The target is a GIY-YIG domain-containing protein from Pedobacter.

Target sequence: MFDELNKYKKSGNFFFRATDSLTEVSNVPANRYGVYLVYALCKGRVELIYIGRSGVPPKDQQPAAKAKNIVDLKRDIIDGLQFGETERKNAWPIQMMVEDIDALHVHWYVTVDKKNDDLPSYMRTKIMQIYQSIYGKRPRWNSGI

Starting minibinder sequence: MTLDELKRRFADIVKEWSGGKASDSSIEYSLESVAEFTGGDPAAILAFLEKIISIFDALVARR

Here is the predicted structure of the unmutated complex.
């Protein structure tokens, strides 16, 4: 579905179950910026349910940026808010149980490094447009963004 | 139990499980998901909430 993501050499994935510590199972490196895809595993079915992104890398000459604009992938995934005002480490287990999701499979991609300068917001928009062109709607957990 | 009582019990058990960190807005999001998945049928909502509350009760008891 997202062949353009194949060019990003720094990437990875991890599984998250409702009884896991998100901090302990995440393998997302610090100080890296890009996008991530969250797949729900439910009774042998796989659904892309969330398309997320980090902020942008800080620059020496840039004015002090708002915290959300410089939040790296690791902080966005682990400390970021979802479903209103609850951090993902608490919000994901609750919602997984409500929706009967067996596990999440998180795929992350560093889109800004020495080889690539693809803004996380641009890449997230591009991935979202591809998804919407196929399914006619946003992923289930992207109802607010 | 009434639907309102079950919704309140769900909110209470989720807050207990999360150590108070689940926000009211995220709890409302979860409750809206239950209504959506059950098609808004009151009997189905009651049964689904009872099941979820039972799961969280067991999880809280193990903490």
């Amino acid at each position: 579905m997202f062949d353009e993501l194949n060019k990003y050499k720094k990437s990875g994935n991890f599984f998250f179950r409702a009884t896991d510590s998100l901090t302990e199972v995440s393998n997302v490196p610090a100080n890296r910026y890009g996008v991530y895809l969250v797949y729900a595993l439910c009774k042998g079915r796989v659904e892309l349910i969330y398309i997320g992104r980090s902020g942008v890398p800080p620059k020496d000459q840039q004015p002090a940026a708002k915290a959300k604009n410089i939040v790296d992938l690791k902080r966005d995934i682990i400390d970021g808010l979802q479903f209103g005002e609850t951090e993902r480490k608490n919000a994901w287990p609750i919602q997984m149980m409500v929706e009967d999701i067996d596990a999440l499979h998180v795929h992350w991609y560093v889109t800004v490094d020495k080889k690539n300068d693809d803004l996380p917001s641009y890449m997230r928009t591009k991935i979202m447009q591809i998804y919407q062109s196929i399914y006619g709607k946003r992923p289930r957990w992207n109802s607010g963004i | 139990m009434t639907l309102d009582e079950l919704k309140r019990r769900f909110a209470d058990i989720v807050k207990e499980w999360s150590g108070g960190k689940a926000s009211d807005s995220s709890i409302e999001y979860s409750l809206e998901s239950v209504a959506e998945f059950t098609g808004g049928d009151p009997a189905a909502i009651l049964a689904f909430l009872e099941k979820i509350i039972s799961i969280f009760d067991a999880l809280v008891a193990r903490r």

All structures and binding outcomes described here are computed predictions, not measurements.

## Variant 1: F37H

F37H, in the binder's second helix, leaves predicted binding essentially unchanged. The phenylalanine rests against target E99, whereas the histidine lies against neighbouring D100, and binder S30 picks up target V98. This acidic patch seems to accept either ring. The starting design stays.

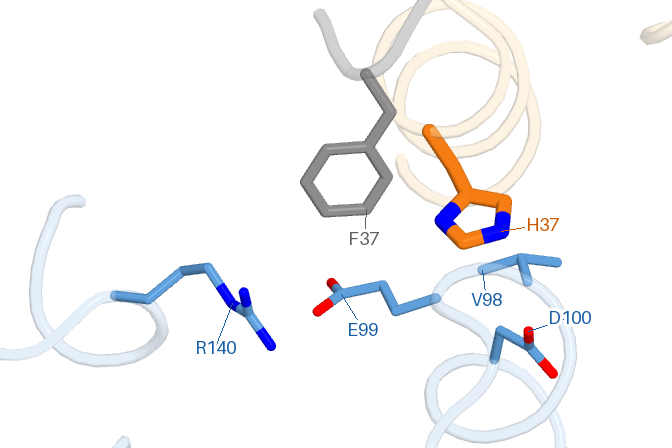
F37H near target V98, E99, D100 and R140, with the old side chain gray, the new one orange and target residues blue. The close-ups each come from a single predicted structure, whose polar contacts are dashed; only those that persist from model to model count as bonds in the text.

## Variant 2: F56L

F56L, in the third helix, comes out ahead in the prediction. Leucine meets the same hydrophobic target residues as phenylalanine, I94 and M97, while binder F10 loses target V98 and binder S26 stops packing against target F83. The smaller side chain may fit more comfortably, though the contacts do not explain the gain. This becomes the best design so far.

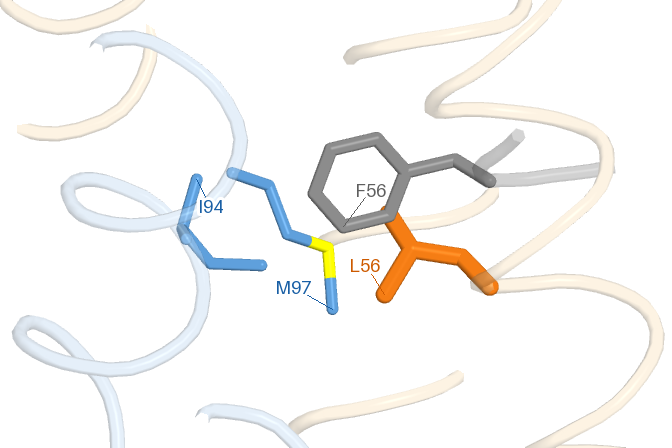
F56L beside target I94 and M97.

## Variant 3: K21R/F37H

K21R/F37H brings a predicted loss. Binder loop residue K21 only grazes target T86 and N90, whereas arginine forms a salt bridge with target E87. Histidine keeps the contact with target E99. Binder S26 gains a hydrogen bond to the target's F83 backbone, and binder S30 loses its bond to target Q95. These shifts offer no clear cause, and neither replacement is kept.

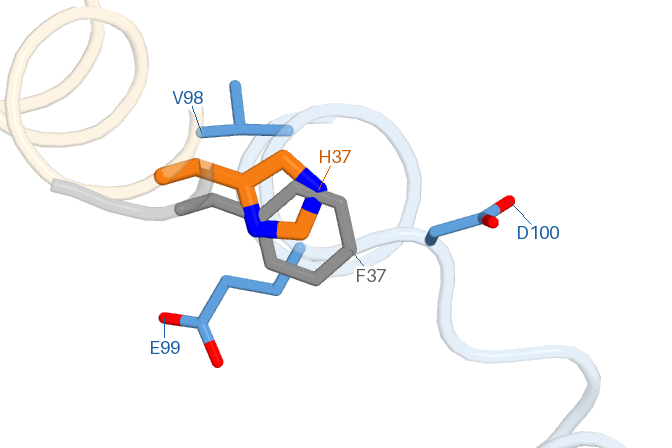
F37H with target V98, E99 and D100.

## Variant 4: S33L

With S33L, the design is much less likely to bind, by the model. This second-helix serine hydrogen-bonds to target Q95, and the leucine variant cannot be placed reliably on the target. Leucine's side chain cannot make that bond and may be too bulky for the space, so S33 stays.

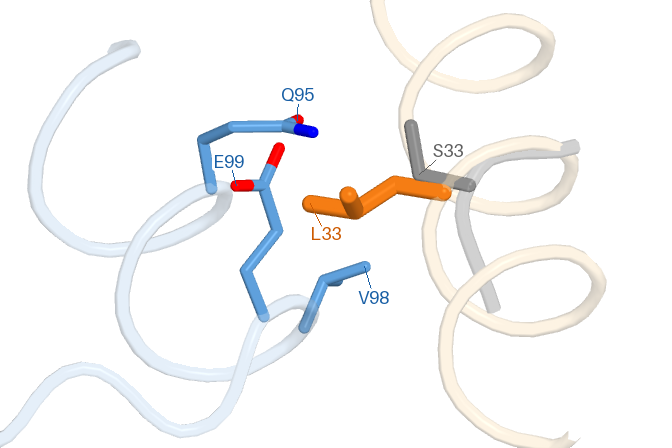
S33L laid onto the earlier design's pose, near target Q95, V98 and E99.

## Variant 5: F10Q/S30L

F10Q/S30L falls far behind in the prediction and is dropped. In the best design so far, F10 on the first helix touches target I94, and S30 on the second hydrogen-bonds to target Q95. The variant has no dependable bound arrangement. A polar glutamine may suit I94 poorly, but the effects of the two replacements cannot be separated.

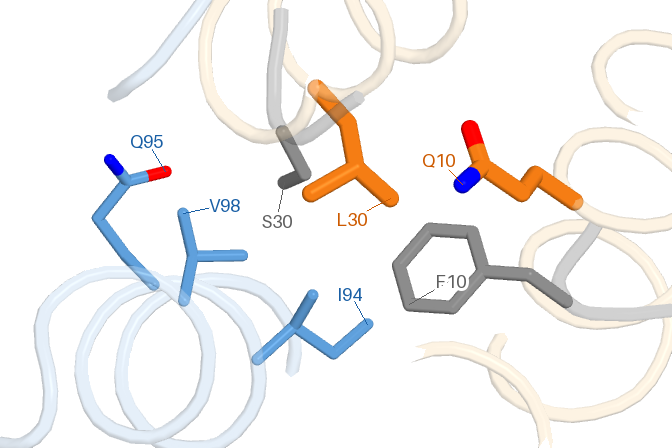
F10Q/S30L with target I94, Q95 and V98.

## Variant 6: Y29F

Y29F is expected to be a much weaker binder. The second-helix tyrosine lies against target F83 and Q95, and with phenylalanine the binder's position becomes uncertain. Only the hydroxyl is removed, which suggests that this site needs the polar tip and that a ring alone is not enough. Y29 is retained.

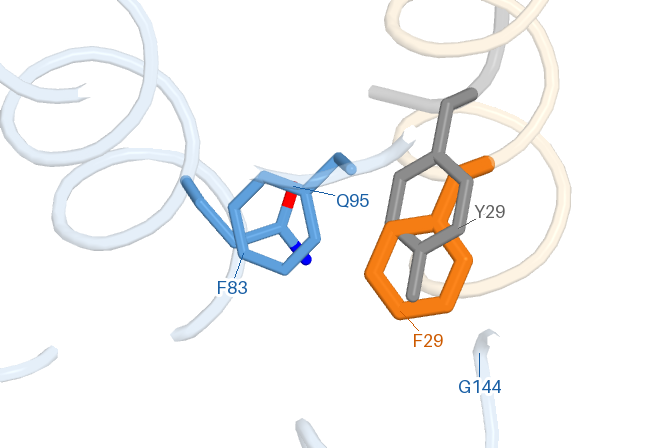
Y29F near target F83, Q95 and G144.

## Variant 7: I52T

A large predicted loss follows I52T. The isoleucine, on the third helix, nestles against target M97 and V98, and the variant yields no trustworthy complex. Threonine is similarly branched but shorter and polar, so it probably covers this hydrophobic pair poorly. I52 stays.

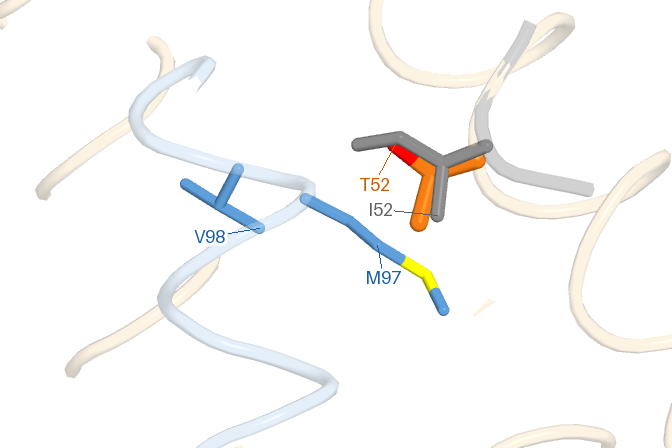
I52T beside target M97 and V98.

## Variant 8: S26W/S30L

S26W/S30L, both in the second helix, comes out behind in the prediction. Binder S26 touches target G84 and hydrogen-bonds to T86. Tryptophan instead spreads over target F83, T86, A91, I94 and I145 and bonds to Q95. At binder position 30, leucine trades a hydrogen bond to target Q95 for packing against I94, Q95 and V98.

Binder W17 and R63 gain hydrogen bonds to target N90, and binder Y29 reaches target I145. However, binder S23 loses its bonds to target T86, and binder F37 leaves target E99. The added bulk may unsettle the existing fit, and the pair is discarded.

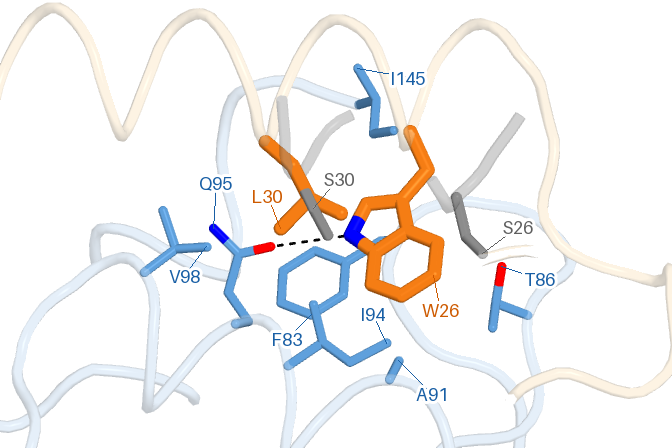
S26W/S30L among target F83, T86, A91, I94, Q95, V98 and I145.

## Variant 9: F10W

By the model, F10W makes binding far less likely. Phenylalanine reaches from the first helix to target I94, but with tryptophan no convincing placement emerges. The larger ring may crowd the interface or the binder's own core, so F10 remains.

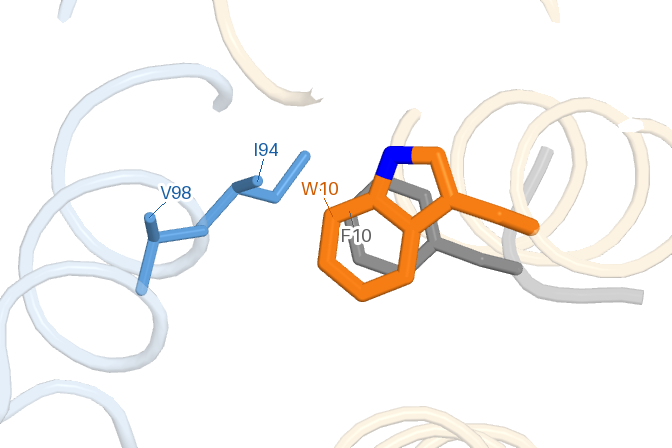
F10W near target I94 and V98.

## Variant 10: S23A/L46R

S23A/L46R gives a predicted gain. In the binder's loop, alanine gives up serine's side-chain hydrogen bonds to target T86 and the G84 backbone, keeps its own backbone bond to T86, and settles against target E85. Binder S26 gains a bond to the target's F83 backbone, while binder S30 loses its bond to target Q95.

Position 46, in the third helix, has no lasting target contact before or after. The loop may sit better, but neither replacement can be credited alone. Both enter the best design so far.

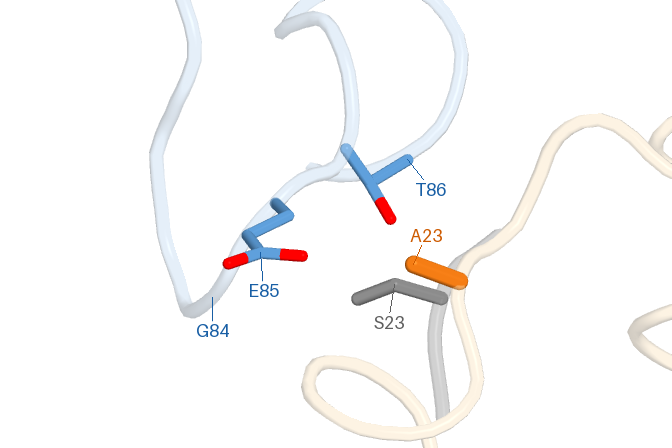
S23A beside target G84, E85 and T86.

## Variant 11: Y29R/V34I

The prediction puts Y29R/V34I far behind. On the second helix, Y29 contacts target F83 and Q95, and V34 contacts target V98. The variant's own contacts are too uncertain to read. Losing the tyrosine is a plausible cause, given Y29F, although the larger isoleucine could contribute. Neither is kept.

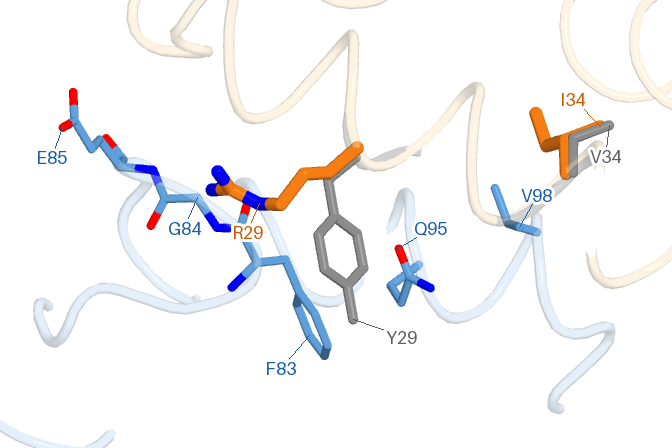
Y29R/V34I laid onto the earlier design's pose, with target F83, G84, E85, Q95 and V98.

## Variant 12: A23S/Y29R

A23S/Y29R is expected to bind much more weakly and is set aside. It replaces the loop alanine next to target E85 and T86 and the tyrosine against target F83 and Q95, leaving no reliable bound structure. Earlier designs tolerate serine at position 23, so suspicion falls mainly on arginine, whose flexible, charged chain is a poor mimic of tyrosine.

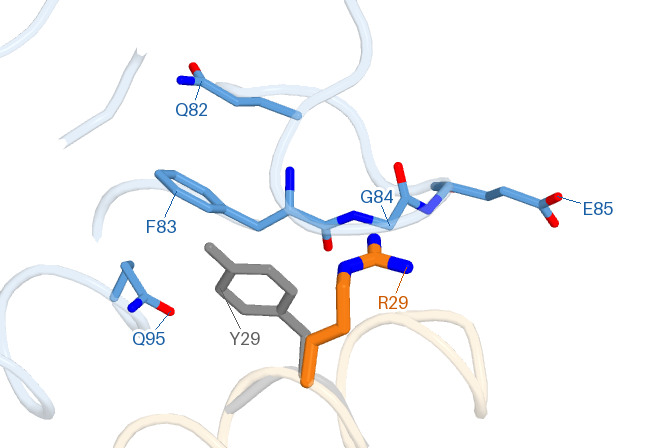
Y29R laid onto the earlier design's pose, with target Q82, F83, G84, E85 and Q95.

## Variant 13: W17N/S26T

W17N/S26T is less likely to bind, by the model. W17, on the first helix, covers target N90, P93 and I94, whereas asparagine makes no persistent contact. Threonine at binder position 26 keeps hydrogen bonds to target T86 and the F83 backbone and packs against both, but loses the bond to the E85 backbone. Binder L56 also leaves target I94. The missing tryptophan surface may matter most, though it is not tested alone. Both replacements are dropped.

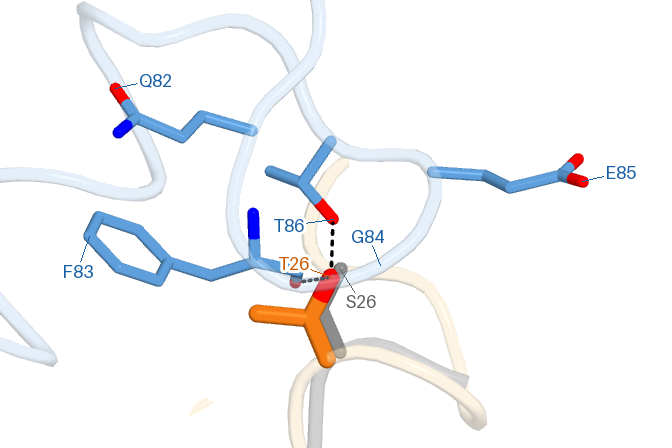
S26T beside target Q82, F83, G84, E85 and T86.

## Variant 14: K21H/F48K

K21H/F48K produces a large predicted gain. At loop position 21, histidine only brushes target T86 and N90, as lysine does. On the third helix, K48 keeps phenylalanine's contact with target V98 and adds hydrogen bonds to the target's M97 and V98 backbone and a salt bridge with D100. Binder F10 regains target I94, while binder V14 and Y29 lose target I94 and Q95 respectively.

A positive charge plausibly suits the end of this target helix, where backbone carbonyls lie beside an acidic residue, but the replacements are not separated here. Both join the best design so far.

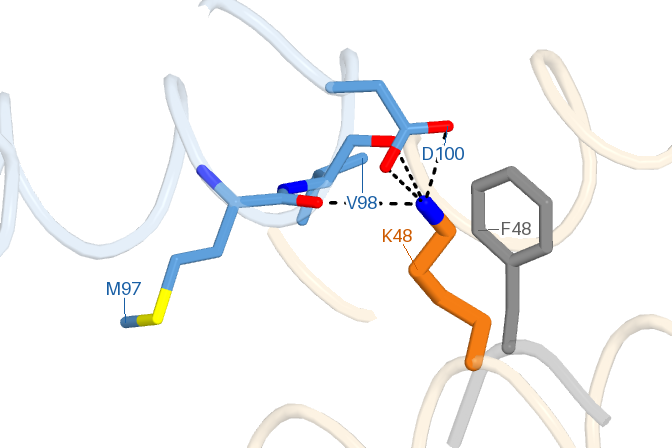
F48K with target M97, V98 and D100.

## Variant 15: K48L

K48L comes out about level in the prediction. Leucine still touches target V98 but loses lysine's hydrogen bonds and salt bridge. Binder K51 now pairs with target D100, and binder V14 and Y29 recover target I94 and Q95. Lysine at position 48 therefore seems dispensable, perhaps because a neighbour can supply the charge. With no gain from the change, K48 stays.

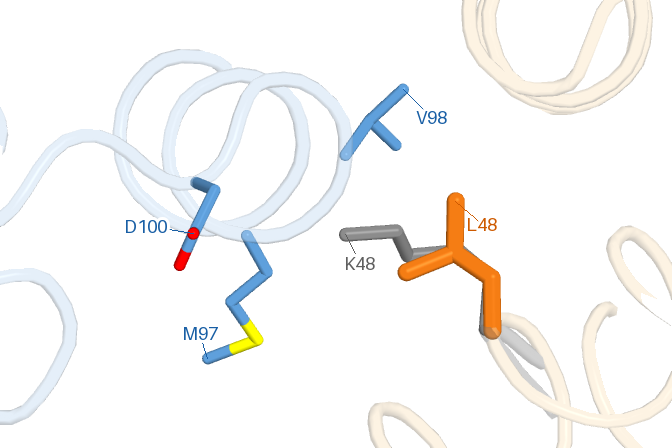
K48L with target M97, V98 and D100.

## Variant 16: H21R/L59I

Predicted binding hardly moves with H21R/L59I. In the loop, arginine exchanges histidine's faint contact with target T86 and N90 for a salt bridge with E87. On the third helix, leucine rests on target T19, which isoleucine scarcely reaches. The effects may both be small or may cancel, and neither replacement is carried forward.

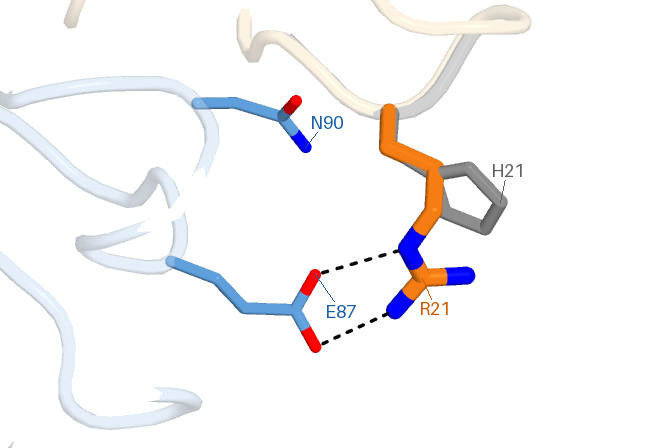
H21R near target E87 and N90.

## Variant 17: S30M

S30M is about as likely to bind as the best design so far, by the model. The second-helix serine only skims target I94 and V98, whereas methionine packs against A91 and I94. Binder V14 and Y29 also regain target I94 and Q95. There seems to be room for a flexible hydrophobic chain, but the extra contact brings no predicted benefit, so S30 stays.

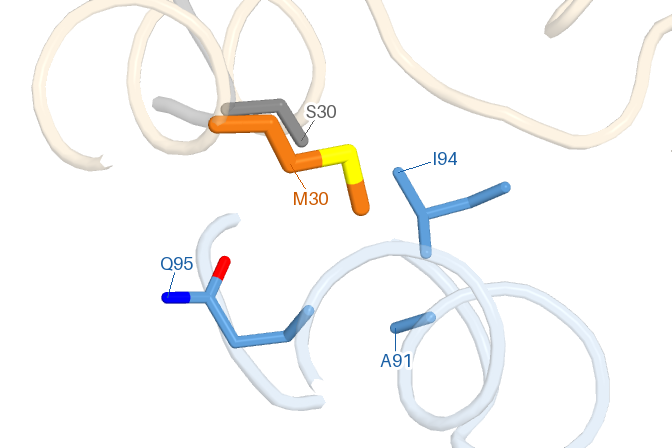
S30M beside target A91, I94 and Q95.

## The resulting design

The best design overall carries K21H/S23A/L46R/F48K/F56L. It comes out far ahead of the start in the prediction, with a confidently modelled interface.

Final sequence: MTLDELKRRFADIVKEWSGGHAADSSIEYSLESVAEFTGGDPAAIRAKLEKIISILDALVARR

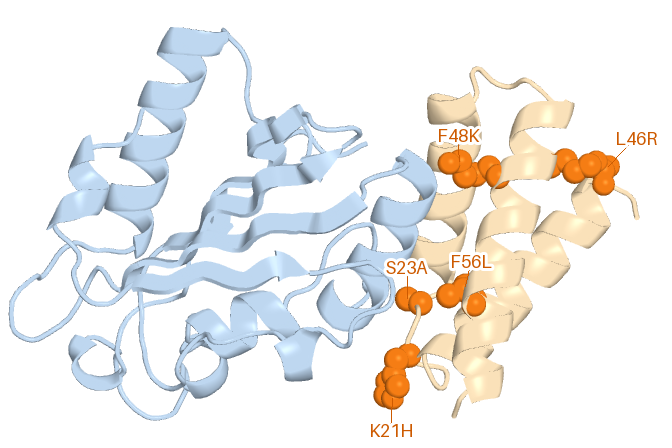
The whole final complex, with the target pale blue, the binder pale orange and side chains that differ from the start as orange spheres.

The predictions favor hydrophobic cover for the target helix bearing P93, I94, M97 and V98. Binder F10, W17, V34, I52, I55 and L56 supply it, with leucine preferred to phenylalanine at position 56. At the end of that helix, the leading designs offer a lysine to target D100, from binder position 48 or 51.

Along the target loop from F83 to T86, the predictions favor small residues and hydrogen bonds involving the backbone, as at binder A23, S25 and S26. They also favor tyrosine at position 29, which in the final design lies against target F83 and I145 and bonds to the I145 backbone, and serine at position 33, bonded to target Q95.

The single replacements to avoid are those that remove the binder's Y29 hydroxyl, put leucine at 33, enlarge F10 to tryptophan or place polar threonine at 52. Arginine at 29, asparagine at 17, glutamine at 10 and larger residues at 26 are also suspect, though seen only in pairs. Binder positions 21, 30 and 37 appear more tolerant, but added contacts there do not by themselves ensure a predicted gain.